# Building a three-helix binder against a bacterial tRNA methyltransferase

The target is a putative tRNA (cytidine(34)-2'-O)-methyltransferase from Bacteria, and the chain used here may be one domain of it. Enzymes with this activity methylate a ribose in the tRNA anticodon.

Target sequence: MGANLSLMQKPLFKIVLNAPEIPGNTGSIGRTCAALNLELILIHPLGFDISEKAVRRAGLDYWDSIKISEYRDFDHFLESEKPKEEELFFFTKSAEETIFETTITEGSYLIFGSESVGLPKDLLAKFSNRQVCFPILNKEIRSLNLASIATSAAFEGIRQLKGY

The binder is a 77-residue minibinder with three helices.

Starting binder sequence: QISKKERLYALYEMLDDAEDAMLDYVEQLEESGDPDEALKKGFLDAYRDYLEILMALAELMGDDDSDDFFFFFFFFN

Here is the predicted structure of the unmutated complex.
Amino acid sequence: MGANLSLMQKPLFKIVLNAPEIPGNTGSIGRTCAALNLELILIHPLGFDISEKAVRRAGLDYWDSIKISEYRDFDHFLESEKPKEEELFFFTKSAEETIFETTITEGSYLIFGSESVGLPKDLLAKFSNRQVCFPILNKEIRSLNLASIATSAAFEGIRQLKGY
Amino acid sequence: QISKKERLYALYEMLDDAEDAMLDYVEQLEESGDPDEALKKGFLDAYRDYLEILMALAELMGDDDSDDFFFFFFFFN
Repeated sequence: MGANLSLMQKPLFKIVLNAPEIPGNTGSIGRTCAALNLELILIHPLGFDISEKAVRRAGLDYWDSIKISEYRDFDHFLESEKPKEEELFFFTKSAEETIFETTITEGSYLIFGSESVGLPKDLLAKFSNRQVCFPILNKEIRSLNLASIATSAAFEGIRQLKGY
Repeated sequence: QISKKERLYALYEMLDDAEDAMLDYVEQLEESGDPDEALKKGFLDAYRDYLEILMALAELMGDDDSDDFFFFFFFFN
């Protein structure tokens, strides 16, 4: 009897991966989303086939309960989800405001870029007032991968929304 | 003296353990219905541990220059 039996009313908030490249990271994030009642949104192109066993193995017991949506590009995501601007949080290490200084609301979209290059510059420029960072002190941090940052952000969203 | 490789391995194991602890606390908090402050503190302590482990990994993988620690600690003060 998995936690997925919750019948996933509305997801508390959503994790968006724009052009993720490594199936293990996406699988791990998906497992976290399932455990925390969050939706996973994947924006193509992906660096892997979503049906790959590597993605499913990383998701383990939770993979079949993950709510996943896919969009062909970022414009398709915007046209389909129609988010309010205040619901969008673009994670980039160059942002001045940290996630701990922001207010995450129910239904928010926490948006992360690819492992190799992050979010596109023109996309960040379009939403310059919606950028947040996780306060990573070493700007050359190569050991903090996408899954770790997204996990940290997911738990911060839970902390805020549940009042912990 | 413990090698850098051994320290990295240990930190990654600690990171996995901290994530498991955070998930376990979230489960307990949801089962409680009206969790007391000790249970909430347990979750916050596990989350703090996770973030501190991330900081330790960043430091070990980066240069020995510790100037970059300052932004991380605002959360805990």

The site combines greasy and charged surface. Target helices present Ala35, Leu36, Phe100, Ser152, Phe155 and Arg159, with Tyr164 near the chain's end. Beside them runs a loop containing Phe134, Ile141, Arg142 and Leu144. The binder's first two helices make the starting contacts: Met22, Leu23 and Val26 from helix 1, and Phe43, Tyr47, Leu51 and Leu54 from helix 2 are among them. Both the structures and the verdicts on binding come from computation; nothing here has been measured.

## Tyrosine 47 to leucine

Tyr47 sits mid-helix 2, in the heart of the interface. Its ring lies against the target's Phe100, Ser152, Phe155 and Glu156, and its side chain hydrogen-bonds to the backbone of Ser152. The swap keeps a greasy side chain but removes the ring and hydroxyl.

In the event of tyrosine 47 to leucine, affinity for the target will probably decrease. The model offers no placement reliable enough to read new contacts from. Leucine cannot make the side-chain hydrogen bond, which is a likely part of the cost. The starting design remains the running best.

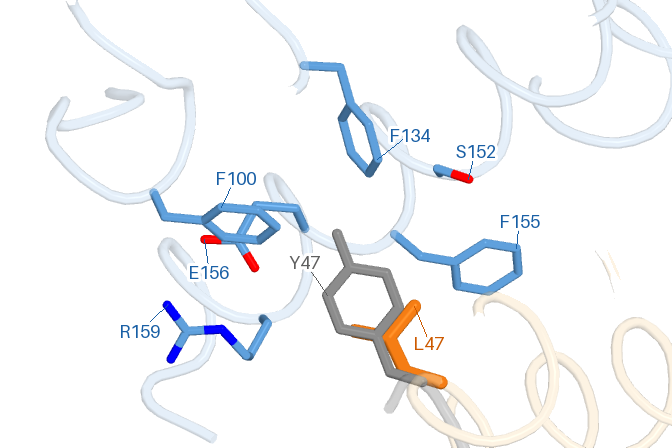
Tyrosine 47 to leucine, with the old side chain in gray, the new one in orange and target residues including Phe100, Ser152 and Phe155 in blue. In every panel, a dashed line is a polar contact in that particular model; the discussion ignores those that don't recur across predictions.

## Valine 26 to serine, leucine 51 to phenylalanine, phenylalanine 72 to isoleucine

This design changes all three helices. Val26 packs against the target's Phe155 and Ile158, and Leu51 against its Phe134. Phe72, in helix 3, has no steady partner on the target.

Predicted engagement of the target by the triple variant wanes sharply. Its modelled pose is too uncertain to give contacts. Serine is a poor match for the greasy patch that valine covers, which may contribute, but the three swaps cannot be separated. The starting design stays in place.

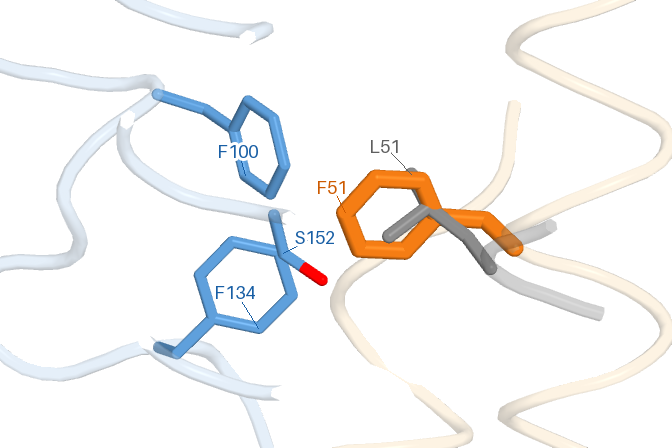
Leucine 51 to phenylalanine, with the variant laid onto the earlier design's pose near target residues Phe100, Phe134 and Ser152.

## Leucine 44 to phenylalanine, methionine 61 to tryptophan, phenylalanine 70 to tyrosine

Leu44 packs on the target's Arg159 and Tyr164, and Met61 rests on its Arg142 at the far end of helix 2. Phe70, in helix 3, makes no lasting contact. All three swaps install aromatic side chains, two of them clearly larger than what they replace.

As for this trio, the binder ends up binding worse, by prediction. Once more the interface is not resolved with confidence. Added bulk at 44 or 61 may be hard to fit, but nothing shows which swap does the harm. The starting design is still the one to beat.

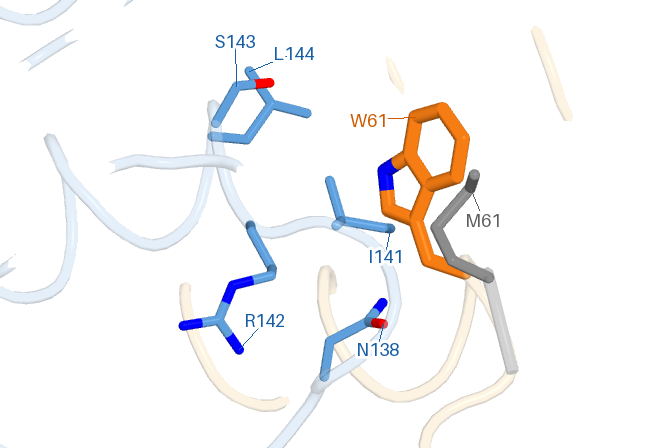
Methionine 61 to tryptophan beside the target's Ile141, Arg142, Ser143 and Leu144.

## Leucine 44 to asparagine

Here position 44 changes alone. Leucine's contacts are again the target's Arg159 and Tyr164, and asparagine exchanges that greasy side chain for a polar one of similar size.

What the asparagine 44 variant does to predicted binding, relative to the running best, is improve it. Asn44 hydrogen-bonds to the backbone of the target's Tyr164. Nearby, the binder's Tyr47 now also packs on Arg159, and Tyr50 on Ser152. A polar side chain probably suits this spot because it can pair with exposed backbone. Asparagine 44 is carried forward.

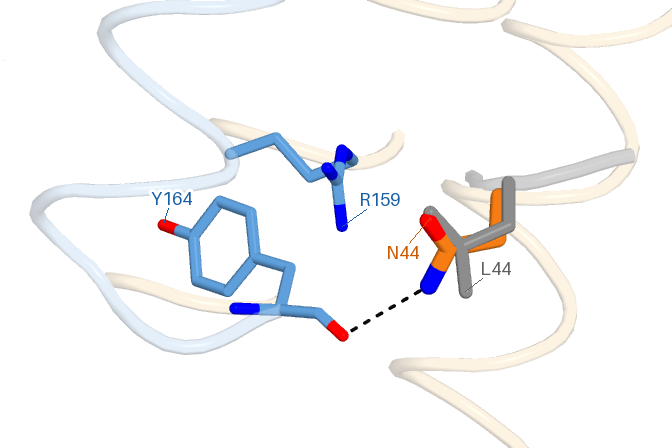
Leucine 44 to asparagine near the target's Arg159 and Tyr164.

## Phenylalanine 43 to isoleucine

Phe43 is the neighbor of the new asparagine, and its ring packs on three target residues: Phe155, Arg159 and Tyr164. Isoleucine is still hydrophobic, but smaller and not aromatic.

In the event of phenylalanine 43 to isoleucine, affinity for the target will probably decrease, and by a wide margin. No trustworthy set of contacts emerges. The likely reason is the loss of a broad aromatic face that serves all three neighbors at once. The asparagine 44 design remains the running best.

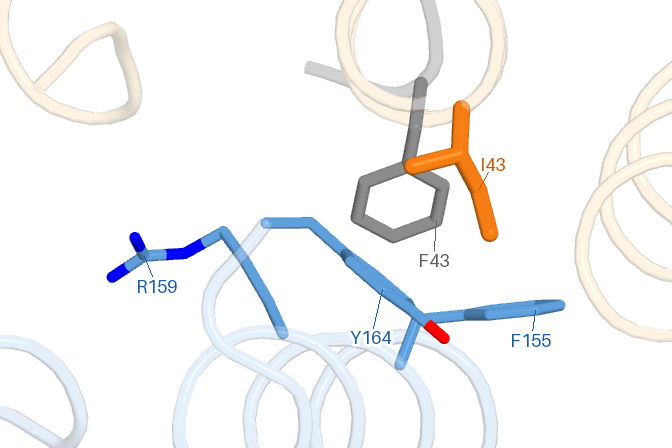
Phenylalanine 43 to isoleucine, with the target's Phe155, Arg159 and Tyr164.

## Leucine 51 to tyrosine

Leu51, one turn beyond Tyr47 on helix 2, now packs on the target's Phe100 and Phe134. Tyrosine brings a ring and a hydroxyl into that greasy setting.

Predicted engagement of the target by the tyrosine 51 variant wanes severely. The model cannot settle the complex well enough to list contacts. A larger, more polar side chain is probably a poor fit beside two phenylalanines. Leucine stays at 51.

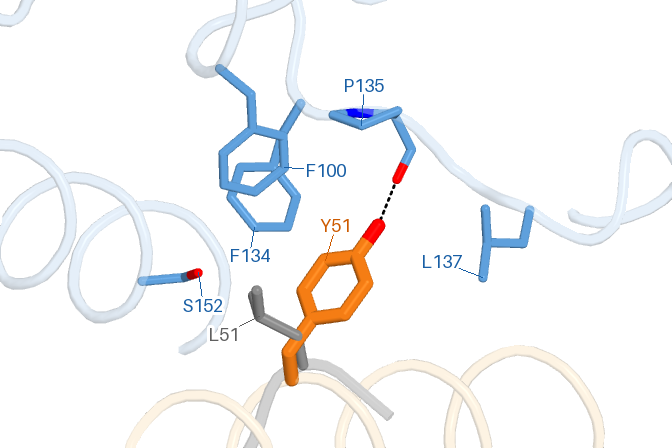
Leucine 51 to tyrosine among the target's Phe100, Phe134, Pro135, Leu137 and Ser152.

## Methionine 61 to asparagine, aspartate 68 to leucine, phenylalanine 69 to tryptophan

In the running best, none of these three residues holds a steady contact with the target. The swaps make 61 polar, remove a negative charge at 68 and enlarge the aromatic at 69.

As for this combination, the binder ends up predicted to bind about as well as before. New contacts do form: Asn61 reaches the target's Ser143, and Leu68 packs on Ile136 and Leu137, while Trp69 still finds no partner. Elsewhere, Lys40 meets Tyr164, and Asp63 touches Ile141 and hydrogen-bonds to Ser143. Why these additions bring no gain is not evident from the contacts. The swaps are not kept.

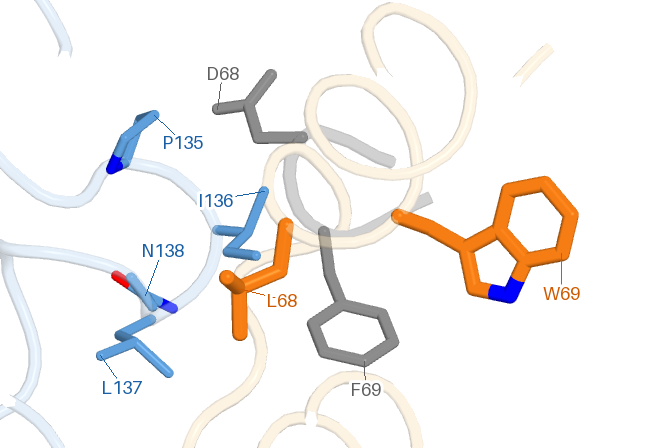
Aspartate 68 to leucine and phenylalanine 69 to tryptophan, with the old binder laid onto the new pose near target residues Ile136 and Leu137.

## Glutamate 19 to phenylalanine

Glu19, in helix 1, hydrogen-bonds to the target's Thr32 and packs on its Thr151 and Phe155. The swap trades an acid for an aromatic ring.

What phenylalanine 19 does to predicted binding, relative to the running best, is improve it. The ring packs on Arg31, Thr32, Thr151 and Phe155. The pose shifts too: Asp16 forms a salt bridge with Arg31, Glu30 packs on Lys162 and Met55 on Leu144, while Tyr50 lets go of Ser152. Wider hydrophobic contact plausibly outweighs the lost hydrogen bond. Phenylalanine 19 joins asparagine 44 in the running best.

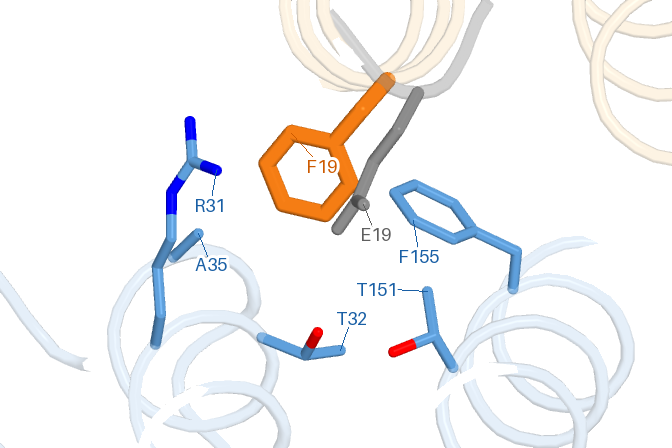
Glutamate 19 to phenylalanine, with the target's Arg31, Thr32, Ala35, Thr151 and Phe155.

## Phenylalanine 73 to leucine

Phe73 belongs to the phenylalanine-rich third helix and packs on the target's Ser28, at the margin of the site. Leucine is smaller and loses the ring.

In the event of phenylalanine 73 to leucine, affinity for the target will probably stay put. Leu73 only grazes Ser28. A single contact with a small polar residue probably contributes little, so weakening it costs little. The running best is unchanged.

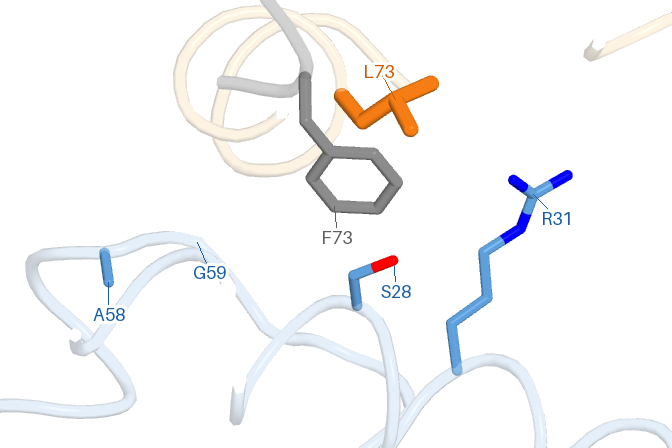
Phenylalanine 73 to leucine near the target's Ser28, Arg31, Ala58 and Gly59.

## Leucine 23 to valine, tyrosine 47 to leucine, phenylalanine 70 to isoleucine

Leucine returns at 47, now with two companions. Leu23 packs on the target's Ala35. Tyr47 holds Phe100, Phe155 and Glu156, plus its hydrogen bond to the Ser152 backbone. Phe70 lightly touches Gly24 and Asn25.

Predicted engagement of the target by this variant wanes drastically. Val23 keeps Ala35, but Leu47 retains only Phe155, and Ile70 holds nothing steadily. As the pose shifts, Phe43 loses Phe155 and Asp63 loses its salt bridge with Arg142, though Phe19 gains Ala35 and Tyr50 gains Phe155. The shrunken contact at 47 is a plausible contributor, without being proven the cause. The running best holds.

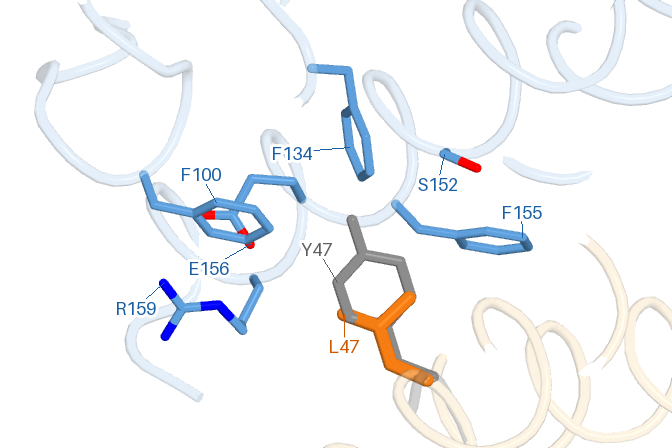
Tyrosine 47 to leucine in the triple variant, with target residues including Phe100, Ser152, Phe155 and Glu156.

## Tyrosine 47 to isoleucine, alanine 58 to methionine, phenylalanine 69 to methionine

Tyr47 has the same partners as before. Ala58 packs on the target's Ile141, and Phe69 on its Asn145.

As for this trio, the binder ends up binding far worse, by prediction, with no dependable contacts to inspect. Isoleucine, like leucine, cannot supply tyrosine's side-chain hydrogen bond. The longer side chain at 58 could also matter, and the swaps are not tested apart. None is adopted.

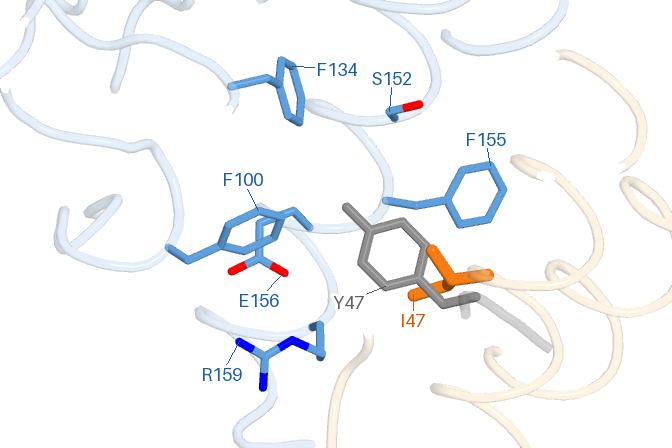
Tyrosine 47 to isoleucine near the target's Phe100, Ser152, Phe155 and Glu156.

## Leucine 54 to methionine, glycine 62 to glutamate, phenylalanine 75 to alanine

Leu54 packs on the target's Ser148. Gly62, near the end of helix 2, and Phe75, in helix 3, have no steady target contacts.

What this trio does to predicted binding, relative to the running best, is improve it. Met54 packs on Phe134, Leu144 and Ser148. Glu62 packs on Ile141, forms a salt bridge with Arg142 and hydrogen-bonds to that residue's backbone. Ala75 remains uninvolved. The pose shifts, Asp63 gives up Arg142, and Glu59 is no longer close to the like-charged Glu140. Opposite charge at 62 and wider packing at 54 are likely helps, but their shares are unknown. All three swaps are carried forward.

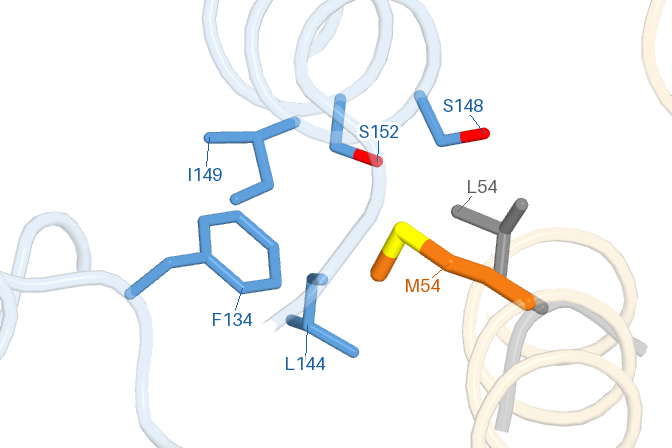
Leucine 54 to methionine, with the target's Phe134, Leu144, Ser148, Ile149 and Ser152.

## Glutamate 59 to threonine

Glu59 packs on the target's Ile141 and has no charged partner there. Threonine is shorter and uncharged.

In the event of glutamate 59 to threonine, affinity for the target will probably stay put. Thr59 makes only slight contact with Asn138 and Ile141, while a shifted pose brings Phe73 to Asn145 and Phe74 to Ile22. With no salt bridge to lose, the charge is probably dispensable. The running best stands.

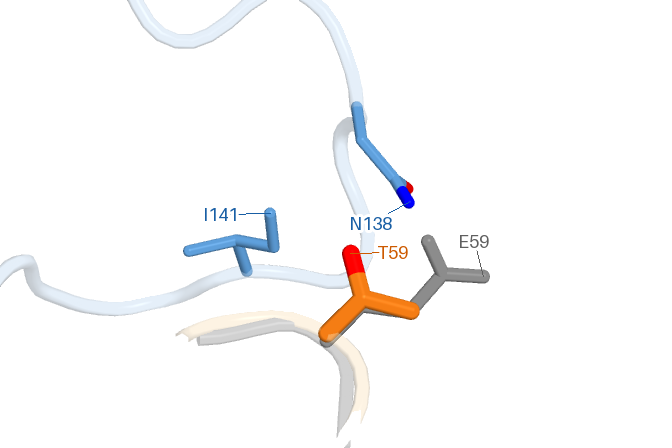
Glutamate 59 to threonine near the target's Asn138 and Ile141.

## Glutamate 30 to leucine, methionine 55 to alanine, glutamate 59 to serine

Glu30, in helix 1, packs on and salt-bridges the target's Lys162 and hydrogen-bonds to its Tyr164. Met55 packs on Leu144, and Glu59 on Ile141.

Predicted engagement of the target by this variant wanes dramatically. Leu30 still packs on Lys162 but has neither polar link, Ala55 moves to Leu137, and Ser59 has no steady contact. Among the wider shifts, Phe43 loses Phe155. Losing the charge pair at 30 probably hurts, though the blame cannot be assigned to one swap. The running best is retained.

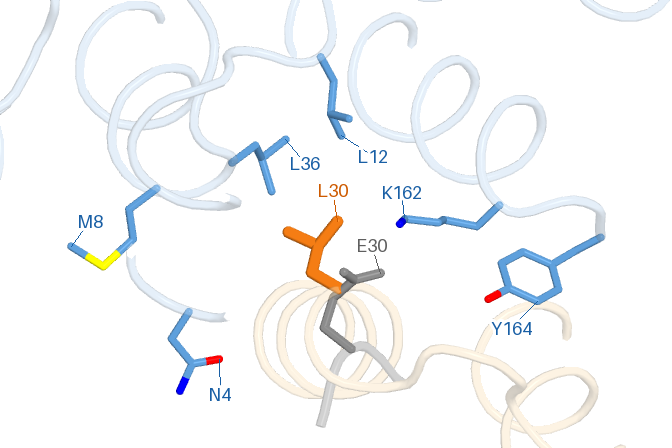
Glutamate 30 to leucine, with target residues including Leu36, Lys162 and Tyr164.

## Glutamate 59 to alanine

Position 59 is tested alone again. Glutamate's contact is the target's Ile141, and alanine cuts the side chain to a single methyl.

As for glutamate 59 to alanine, the binder ends up predicted to bind about as well as before. Ala59 still packs on Ile141, although the pose shifts. A small nonpolar contact seems sufficient here. Glutamate stays.

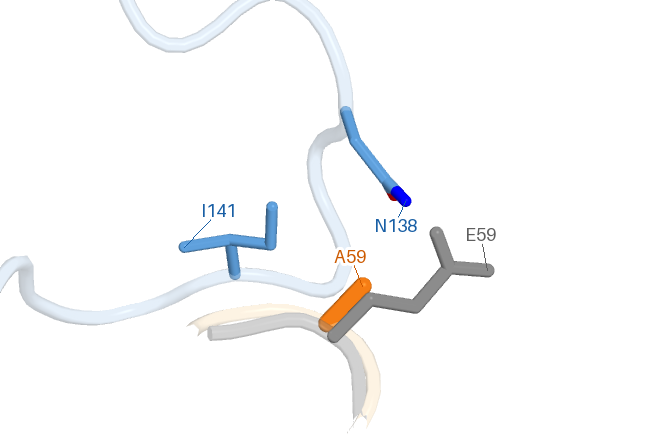
Glutamate 59 to alanine beside the target's Asn138 and Ile141.

## The final design

The overall best carries phenylalanine 19, asparagine 44, methionine 54, glutamate 62 and alanine 75. It is predicted to bind far better than the starting design, with a confidently modelled interface.

Final binder sequence: QISKKERLYALYEMLDDAFDAMLDYVEQLEESGDPDEALKKGFNDAYRDYLEIMMALAELMEDDDSDDFFFFFFAFN

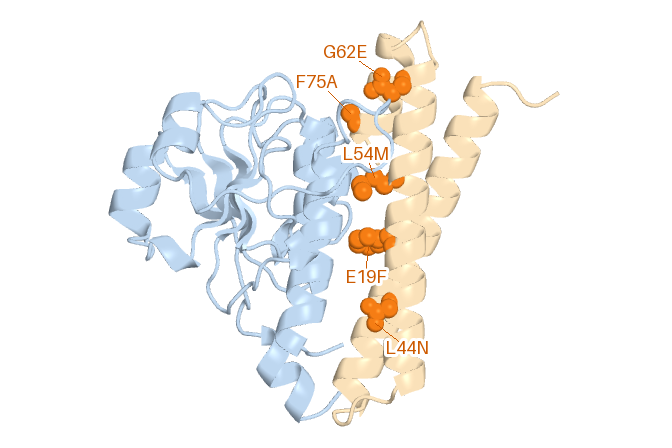
The whole final complex, with the target in pale blue, the binder in pale orange and the side chains that differ from the start as orange spheres.

## What this target wants from a binder

The predictions favor aromatic side chains at the center. Phe43 should cover the target's Phe155, Arg159 and Tyr164, and Tyr47 should combine ring packing with its hydrogen bond to the Ser152 backbone. Phe19 extends that surface toward Arg31 and Thr32. Leu51 suits the greasy ground by Phe134; tyrosine there is predicted to be very costly, and phenylalanine was tried only in a losing combination.

At the edges, polarity needs a partner. Asn44 finds the Tyr164 backbone, Glu30 pairs with Lys162, and Glu62 pairs with Arg142, although the evidence for 30 and 62 comes from combined swaps. Methionine at 54 looks favorable with the same reservation.

Position 59 tolerates threonine or alanine, and position 73 tolerates leucine, so neither looks like a strong lever. The predictions advise against trimming the aromatic at 43 or replacing Tyr47 with a plain aliphatic. They also caution that extra contacts, like those gained with leucine 68, do not by themselves raise predicted affinity.